User: An arginine sits in a loop at this site on the target, a peptidoglycan DD-metalloendopeptidase family protein from Flavobacteriaceae. How does the starting nanobody meet it?

Target, possibly a single domain: MLANFEQNKGSLPWPVSGIITRKYGIQPHPTFSGIKINSPGLHIVTKAKTDAKSIFNGKILALQSHSGGKKSVLIQHGSYISSYNNLESVYVKKGDIIKTGDKVGKVFTDKISGKTTLLFILSKNINRLNPAKWIRTN

Starting nanobody: QVQLVESGGGLVQAGGSLRLSCAASGSIGPILWMGWYRQAPGKQRELVAAIAILGKIKYADSVKGRFTLSRDNAKNTVYLQMNSLKPEDTAVYYCNVESIGSYWGQGTQVTVSS

Advisor: Numbering each chain sequentially, the binder's Glu98 in CDR3 forms a salt bridge with that arginine, Arg128. CDR1 and CDR2 cover the same target loop and nearby strands. Every structure and binding outcome here is a computed prediction rather than a measurement.

User: What does Met34Arg in CDR1 do? The methionine has no lasting target contact.

Advisor: The predicted effect is neutral, so the start remains the working design. Arginine finds no steady partner either, which probably explains the indifference.

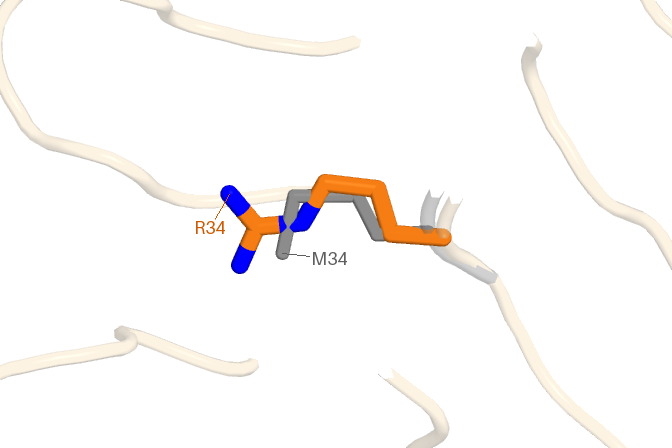
Met34Arg, with the old side chain gray and the new one orange; target residues, blue in these close-ups, are too distant to appear. The close-ups each come from a single predicted structure, whose polar contacts are dashed; a bond that most other predictions lack is treated as absent in the text.

User: And Trp33Phe with Ser99Ala? Trp33 lies against the target's Ile126, Asn127 and Arg128, while Ser99 hydrogen-bonds to Arg128 through backbone.

Advisor: The pair is predicted to boost binding and enters the working design. Phenylalanine covers the same residues, and the backbone bond survives without serine's hydroxyl. The binder's Leu32 gains target Ile81, while its Pro30 loses Ser72. A smaller ring may let CDR1 settle differently, but neither substitution is tested alone.

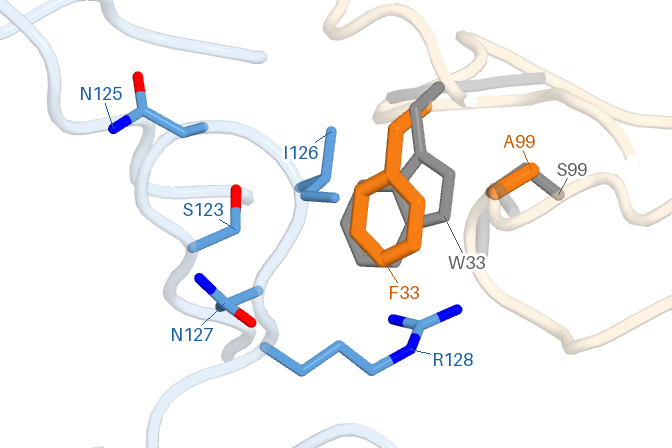
Trp33Phe and Ser99Ala beside target Ile126, Asn127 and Arg128.

User: What about Pro30Lys, Leu32Ile and Ile53Phe? On the target, Pro30 touches Ala62, Gln64 and Leu74, Leu32 touches Ile81, and Ile53 meets Leu61 and Ile81.

Advisor: They are predicted to destabilize the complex greatly, leaving no reliable pose. Added charge and altered shapes may both suit this largely nonpolar patch poorly.

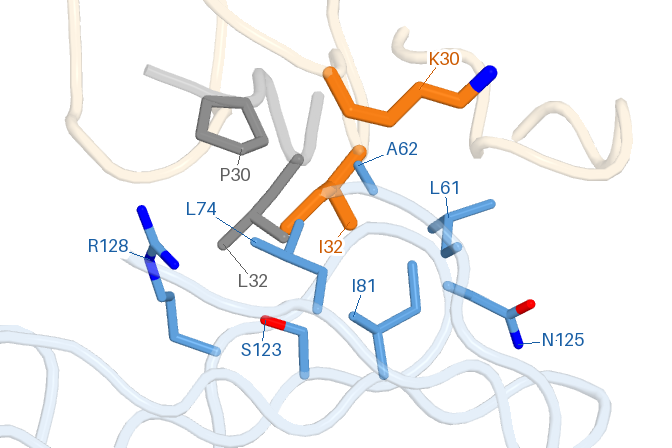
Leu32Ile and Pro30Lys with target Ala62, Leu74 and Ile81.

User: How do Phe33Ser, Leu54Asn and Ile100Leu fare? Phe33 covers the target's Arg128 loop, Leu54 its Leu61, Gln76 and Ile81, and Ile100 its Asn85 and Ile121.

Advisor: The predicted effect is strongly negative, and the binder's placement becomes uncertain. Small polar groups replace hydrophobic ones at 33 and 54, plausibly removing too much buried surface.

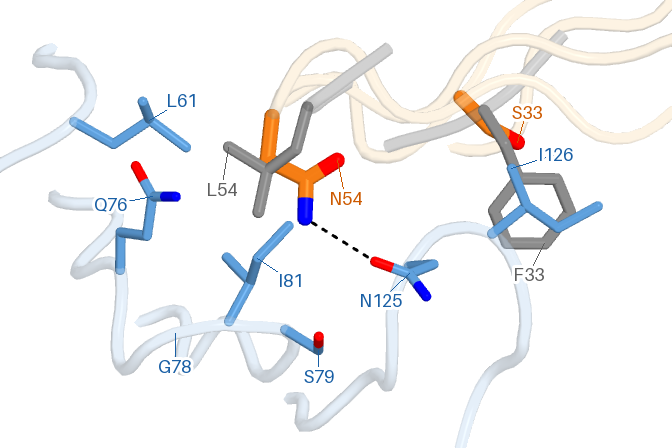
Leu54Asn and Phe33Ser near target Leu61, Ile81 and Ile126.

User: Suppose Leu32Gly comes alone, at the residue touching target Ile81?

Advisor: It is predicted to diminish binding sharply, with no trustworthy pose. Glycine removes the side chain and frees the backbone, so leucine may both fill space and shape CDR1.

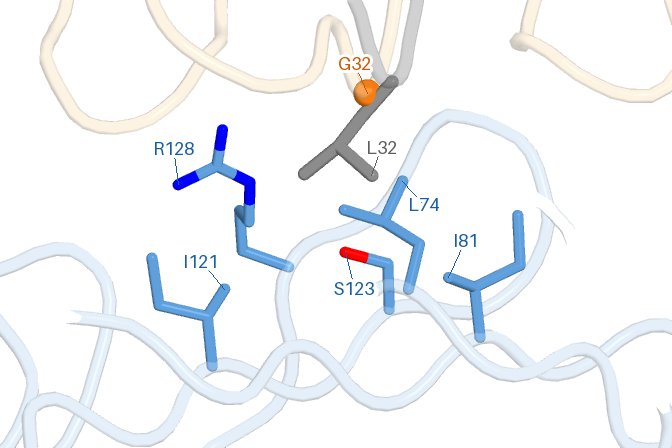
Leu32Gly with target Leu74, Ile81 and Ile121.

User: What happens with Glu98Trp, at the salt bridge to target Arg128?

Advisor: This is predicted to destabilize the complex severely. Tryptophan rests against the target's Pro40 and Arg128, but the salt bridge disappears, as does the backbone bond from the binder's Ala99. Ring contact apparently cannot replace charge pairing here.

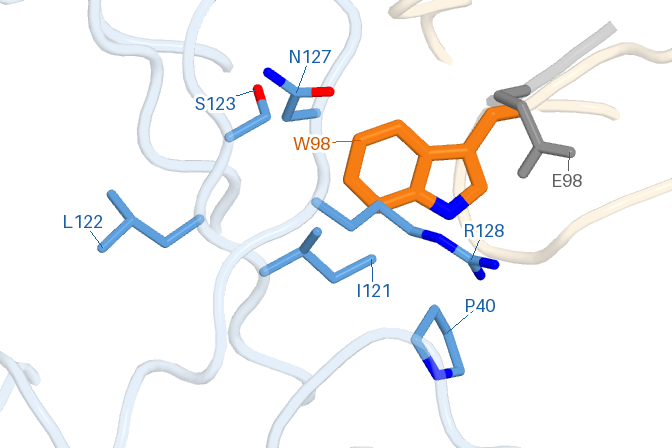
Glu98Trp near target Pro40 and Arg128.

User: Consider Ala50Arg, Lys56Pro and Ile100Phe. Ala50 touches target Ile126, Lys56 grazes Asn125, and Ile100 meets Asn85 and Ile121.

Advisor: The predicted effect is very negative. Arginine still reaches Ile126, proline has no steady partner, and phenylalanine trades Ile121 for target Leu119. The binder's Pro30, Leu32 and Phe33 all shed contacts, suggesting that the substitutions together displace CDR1.

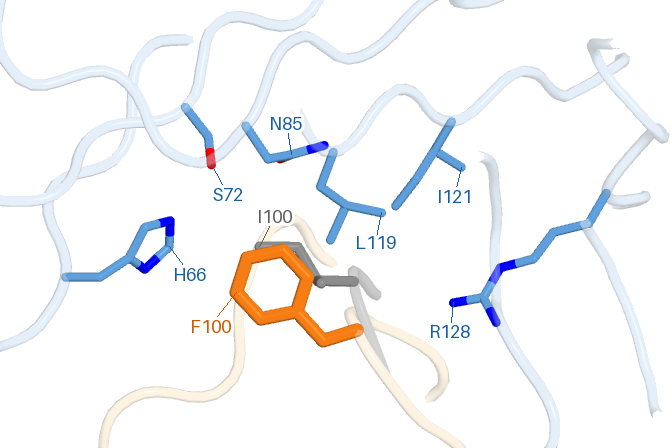
Ile100Phe among target Asn85, Leu119 and Ile121.

User: And Leu54Glu, where leucine lies against the target's Leu61, Gln76 and Ile81?

Advisor: Binding is predicted to diminish greatly, and no convincing pose emerges. Burying a carboxylate beside nonpolar side chains would strip away its water without offering a countercharge, a likely cause.

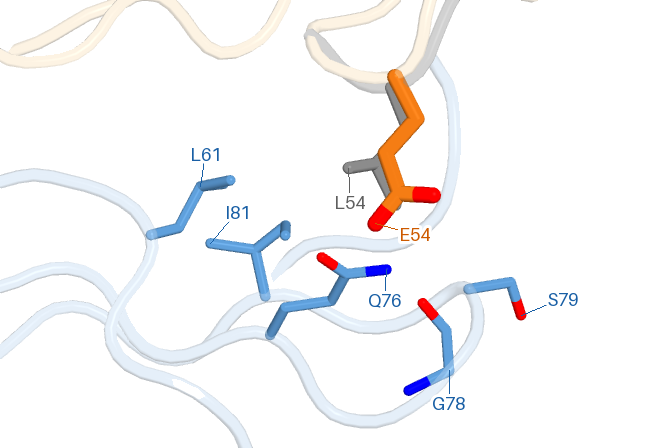
Leu54Glu, overlaid on the working design's pose, near target Leu61, Gln76 and Ile81.

User: What of Gly29Gln, Leu32Thr and Lys56Gln? Gly29 brushes target Gln64 and His66, Leu32 touches Ile81, and Lys56 skims Asn125.

Advisor: Together they are predicted to destabilize the complex badly, leaving the arrangement unresolved. Losing Leu32 could suffice, given the glycine result, though the other substitutions may contribute.

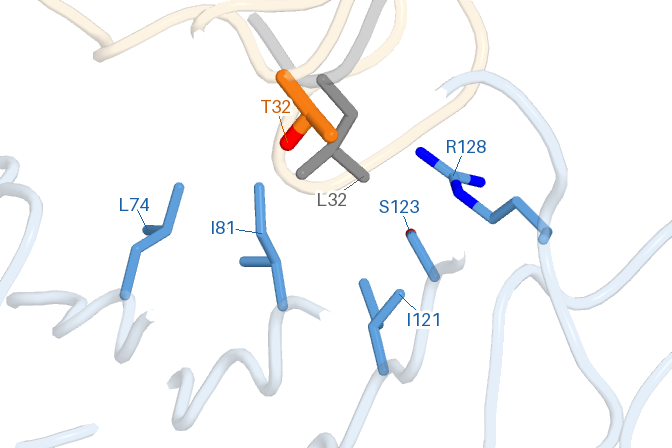
Leu32Thr with target Leu74, Ile81 and Ile121.

User: How about Ile51Ala with Lys56Arg? These residues only graze target Ile126 and Asn125, respectively.

Advisor: The predicted effect is strongly negative, without a dependable pose. Such faint contacts don't explain it. Ile51 may support CDR2 from within the nanobody.

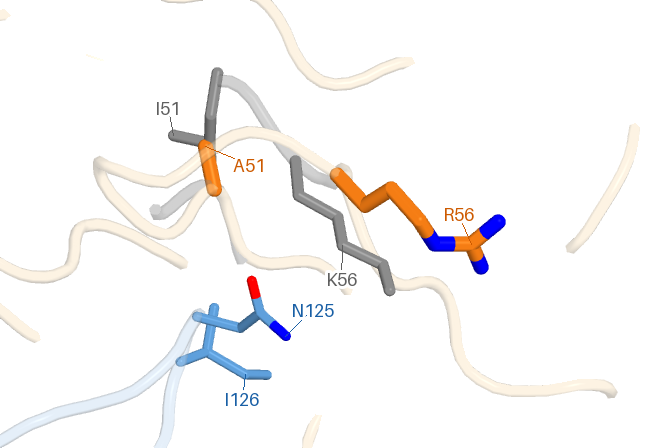
Lys56Arg and Ile51Ala, overlaid on the working design's pose, beside target Asn125 and Ile126.

User: What does Leu32Tyr make of leucine's spot against target Ile81?

Advisor: It is predicted to diminish binding substantially. Tyrosine instead touches the target's Leu74, Ser83 and Ile121, and hydrogen-bonds to Ser83. Since glycine also fares poorly, this position seems to favor leucine's size and shape, even over an added hydrogen bond.

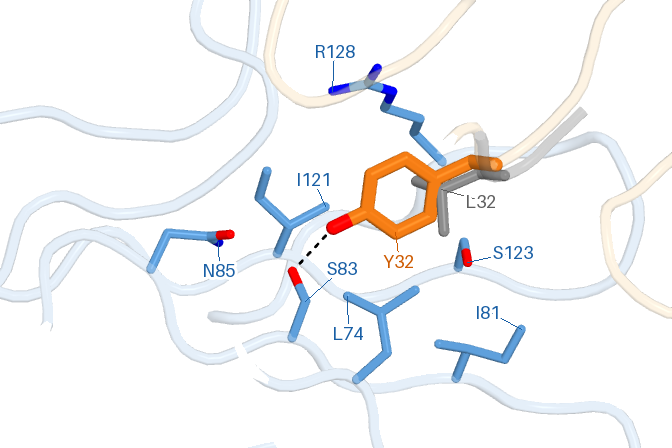
Leu32Tyr among target Leu74, Ile81, Ser83 and Ile121.

User: And Leu32Gly, Ile100Leu and Gly101Arg together? Leu32 meets target Ile81, Ile100 meets Asn85 and Ile121, and Gly101 has a backbone hydrogen bond to Arg128.

Advisor: The predicted effect is heavily negative. Gly32 only skims the target loop, Leu100 keeps just Asn85, and Arg101 has no lasting partner. The binder's Glu98 also loses its salt bridge. Leu32Gly alone may account for the drop.

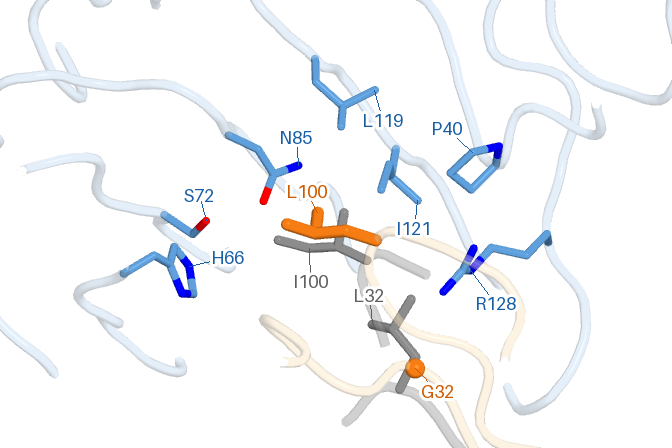
Ile100Leu and Leu32Gly with target Asn85, Ile121 and Arg128.

User: What follows from Ala52Trp, Ile53Met and Leu54Trp? Ala52 touches target Asn125, while the others share Leu61 and Ile81, with Leu54 also reaching Gln76.

Advisor: They are predicted to destabilize the complex markedly, and no credible pose remains. The tryptophans probably crowd a surface that smaller side chains already fit.

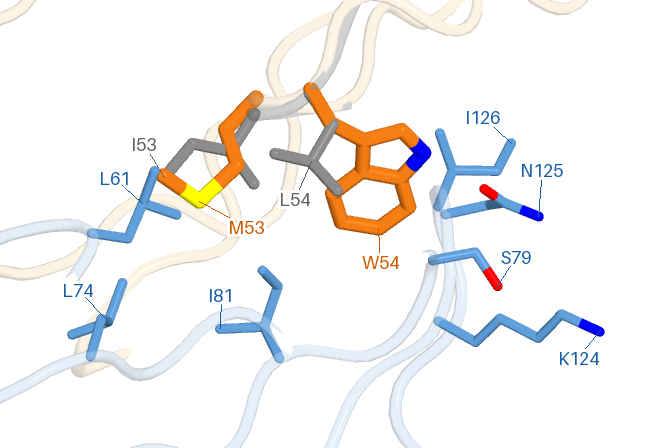
Leu54Trp and Ile53Met, overlaid on the working design's pose, near target Leu61 and Ile81.

User: Take Phe33Gln with Ser102Arg. Phe33 spans target Ile126, Asn127 and Arg128, and Ser102 brushes Arg128.

Advisor: This variant is predicted to diminish binding steeply. Glutamine retains only Ile126, Arg102 still just brushes Arg128, and several CDR2 contacts vanish. Losing the flat ring may loosen the fit, and the neighboring arginines may repel.

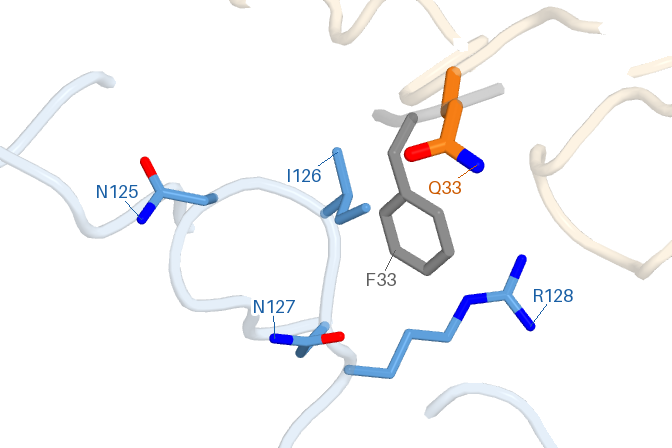
Phe33Gln beside target Ile126, Asn127 and Arg128.

User: What about Gly29Ser, Pro30Gly and Glu98Gln? Gly29 grazes target Gln64 and His66, Pro30 touches Ala62, Gln64 and Leu74, and Glu98 pairs with Arg128.

Advisor: The predicted effect is severely negative, with the pose left in doubt. Glutamine lacks the charge for a salt bridge and glycines are flexible, so the loss of either Glu98 or Pro30 could be responsible.

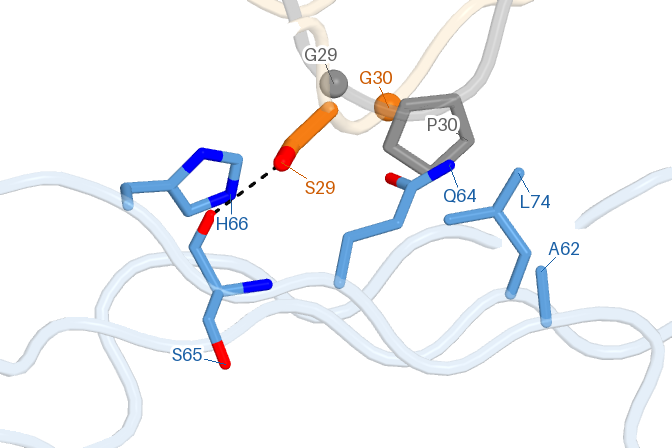
Pro30Gly and Gly29Ser near target Ala62, Gln64, His66 and Leu74.

User: And Pro30Leu alone, at that spot against the target's Ala62, Gln64 and Leu74?

Advisor: It is predicted to stabilize the complex and joins the working design. Leucine keeps the same partners, while the binder's Leu32 loses target Ile81. The contacts alone don't explain the gain, but a longer nonpolar side chain may cover the strands better.

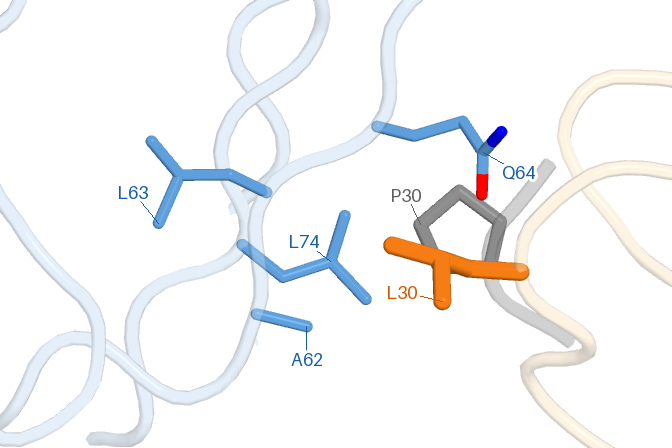
Pro30Leu with target Ala62, Gln64 and Leu74.

User: How do Gly29Ser, Met34Arg and Gly101Tyr fare? Gly29 skims target Gln64, Met34 has no steady partner, and Gly101 hydrogen-bonds to Arg128 through backbone.

Advisor: They are predicted to boost binding, and all enter the working design. Ser29 settles against Gln64, Tyr101 exchanges the backbone bond for contact with target Pro40, and Arg34 stays unengaged. The binder's Leu30 gains Ser72, and its Leu32 gains Leu74 and Ile81. Met34Arg was neutral earlier, so the others are likelier contributors, though neither is isolated.

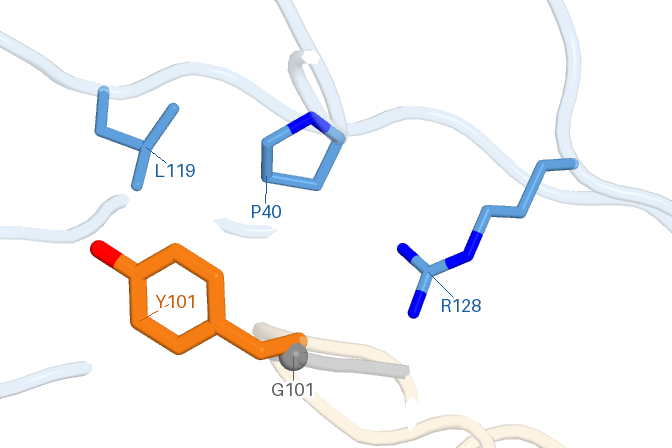
Gly101Tyr near target Pro40, Leu119 and Arg128.

User: What about Phe33Val with Glu98Asp? Phe33 covers target Ile126, Asn127 and Arg128, and Glu98 makes the salt bridge.

Advisor: The predicted effect is strongly negative. Aspartate preserves the salt bridge, but valine reaches only Ile126. The missing ring is a plausible cause, although the shorter acid may also strain the fit.

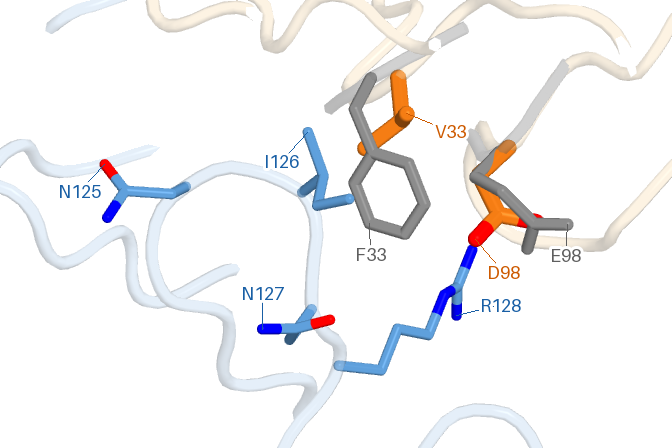
Phe33Val and Glu98Asp beside target Ile126, Asn127 and Arg128.

User: Which design comes out best, and what does this target want?

Advisor: The best carries Gly29Ser, Pro30Leu, Trp33Phe, Met34Arg, Ser99Ala and Gly101Tyr. Its modelled interface is confident, and it is predicted to bind far better than the start.

Its sequence: QVQLVESGGGLVQAGGSLRLSCAASGSISLILFRGWYRQAPGKQRELVAAIAILGKIKYADSVKGRFTLSRDNAKNTVYLQMNSLKPEDTAVYYCNVEAIYSYWGQGTQVTVSS

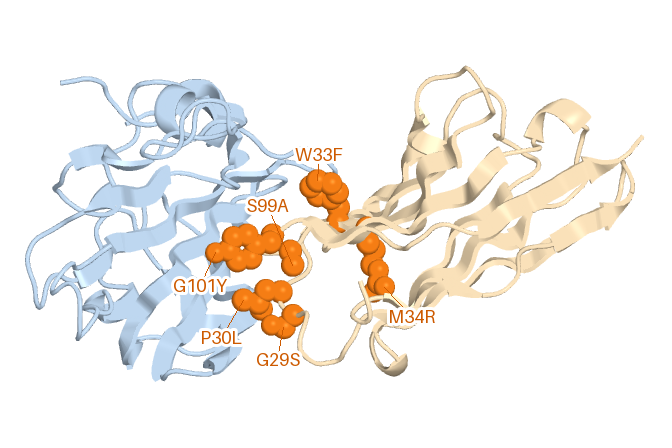
The final complex, with the target pale blue, the binder pale orange and substituted side chains as orange spheres.

The predictions favor surrounding the target's Arg128 with glutamate at binder position 98, an aromatic ring at 33 and backbone hydrogen bonds from CDR3. Across the strands bearing target Leu61, Leu74, Ile81 and Ile121, they favor medium aliphatic side chains: the binder's Leu30, Leu32, Ile53, Leu54 and Ile100. Ser29 and Tyr101 suit the edges, though the evidence for 29, 33, 53, 100 and 101 comes only from combined substitutions.

They argue most directly against glycine or tyrosine at 32, a negative charge at 54 and trading the acid at 98 for a ring. More tentatively, they discourage bulky residues in CDR2 and nonaromatic ones at 33.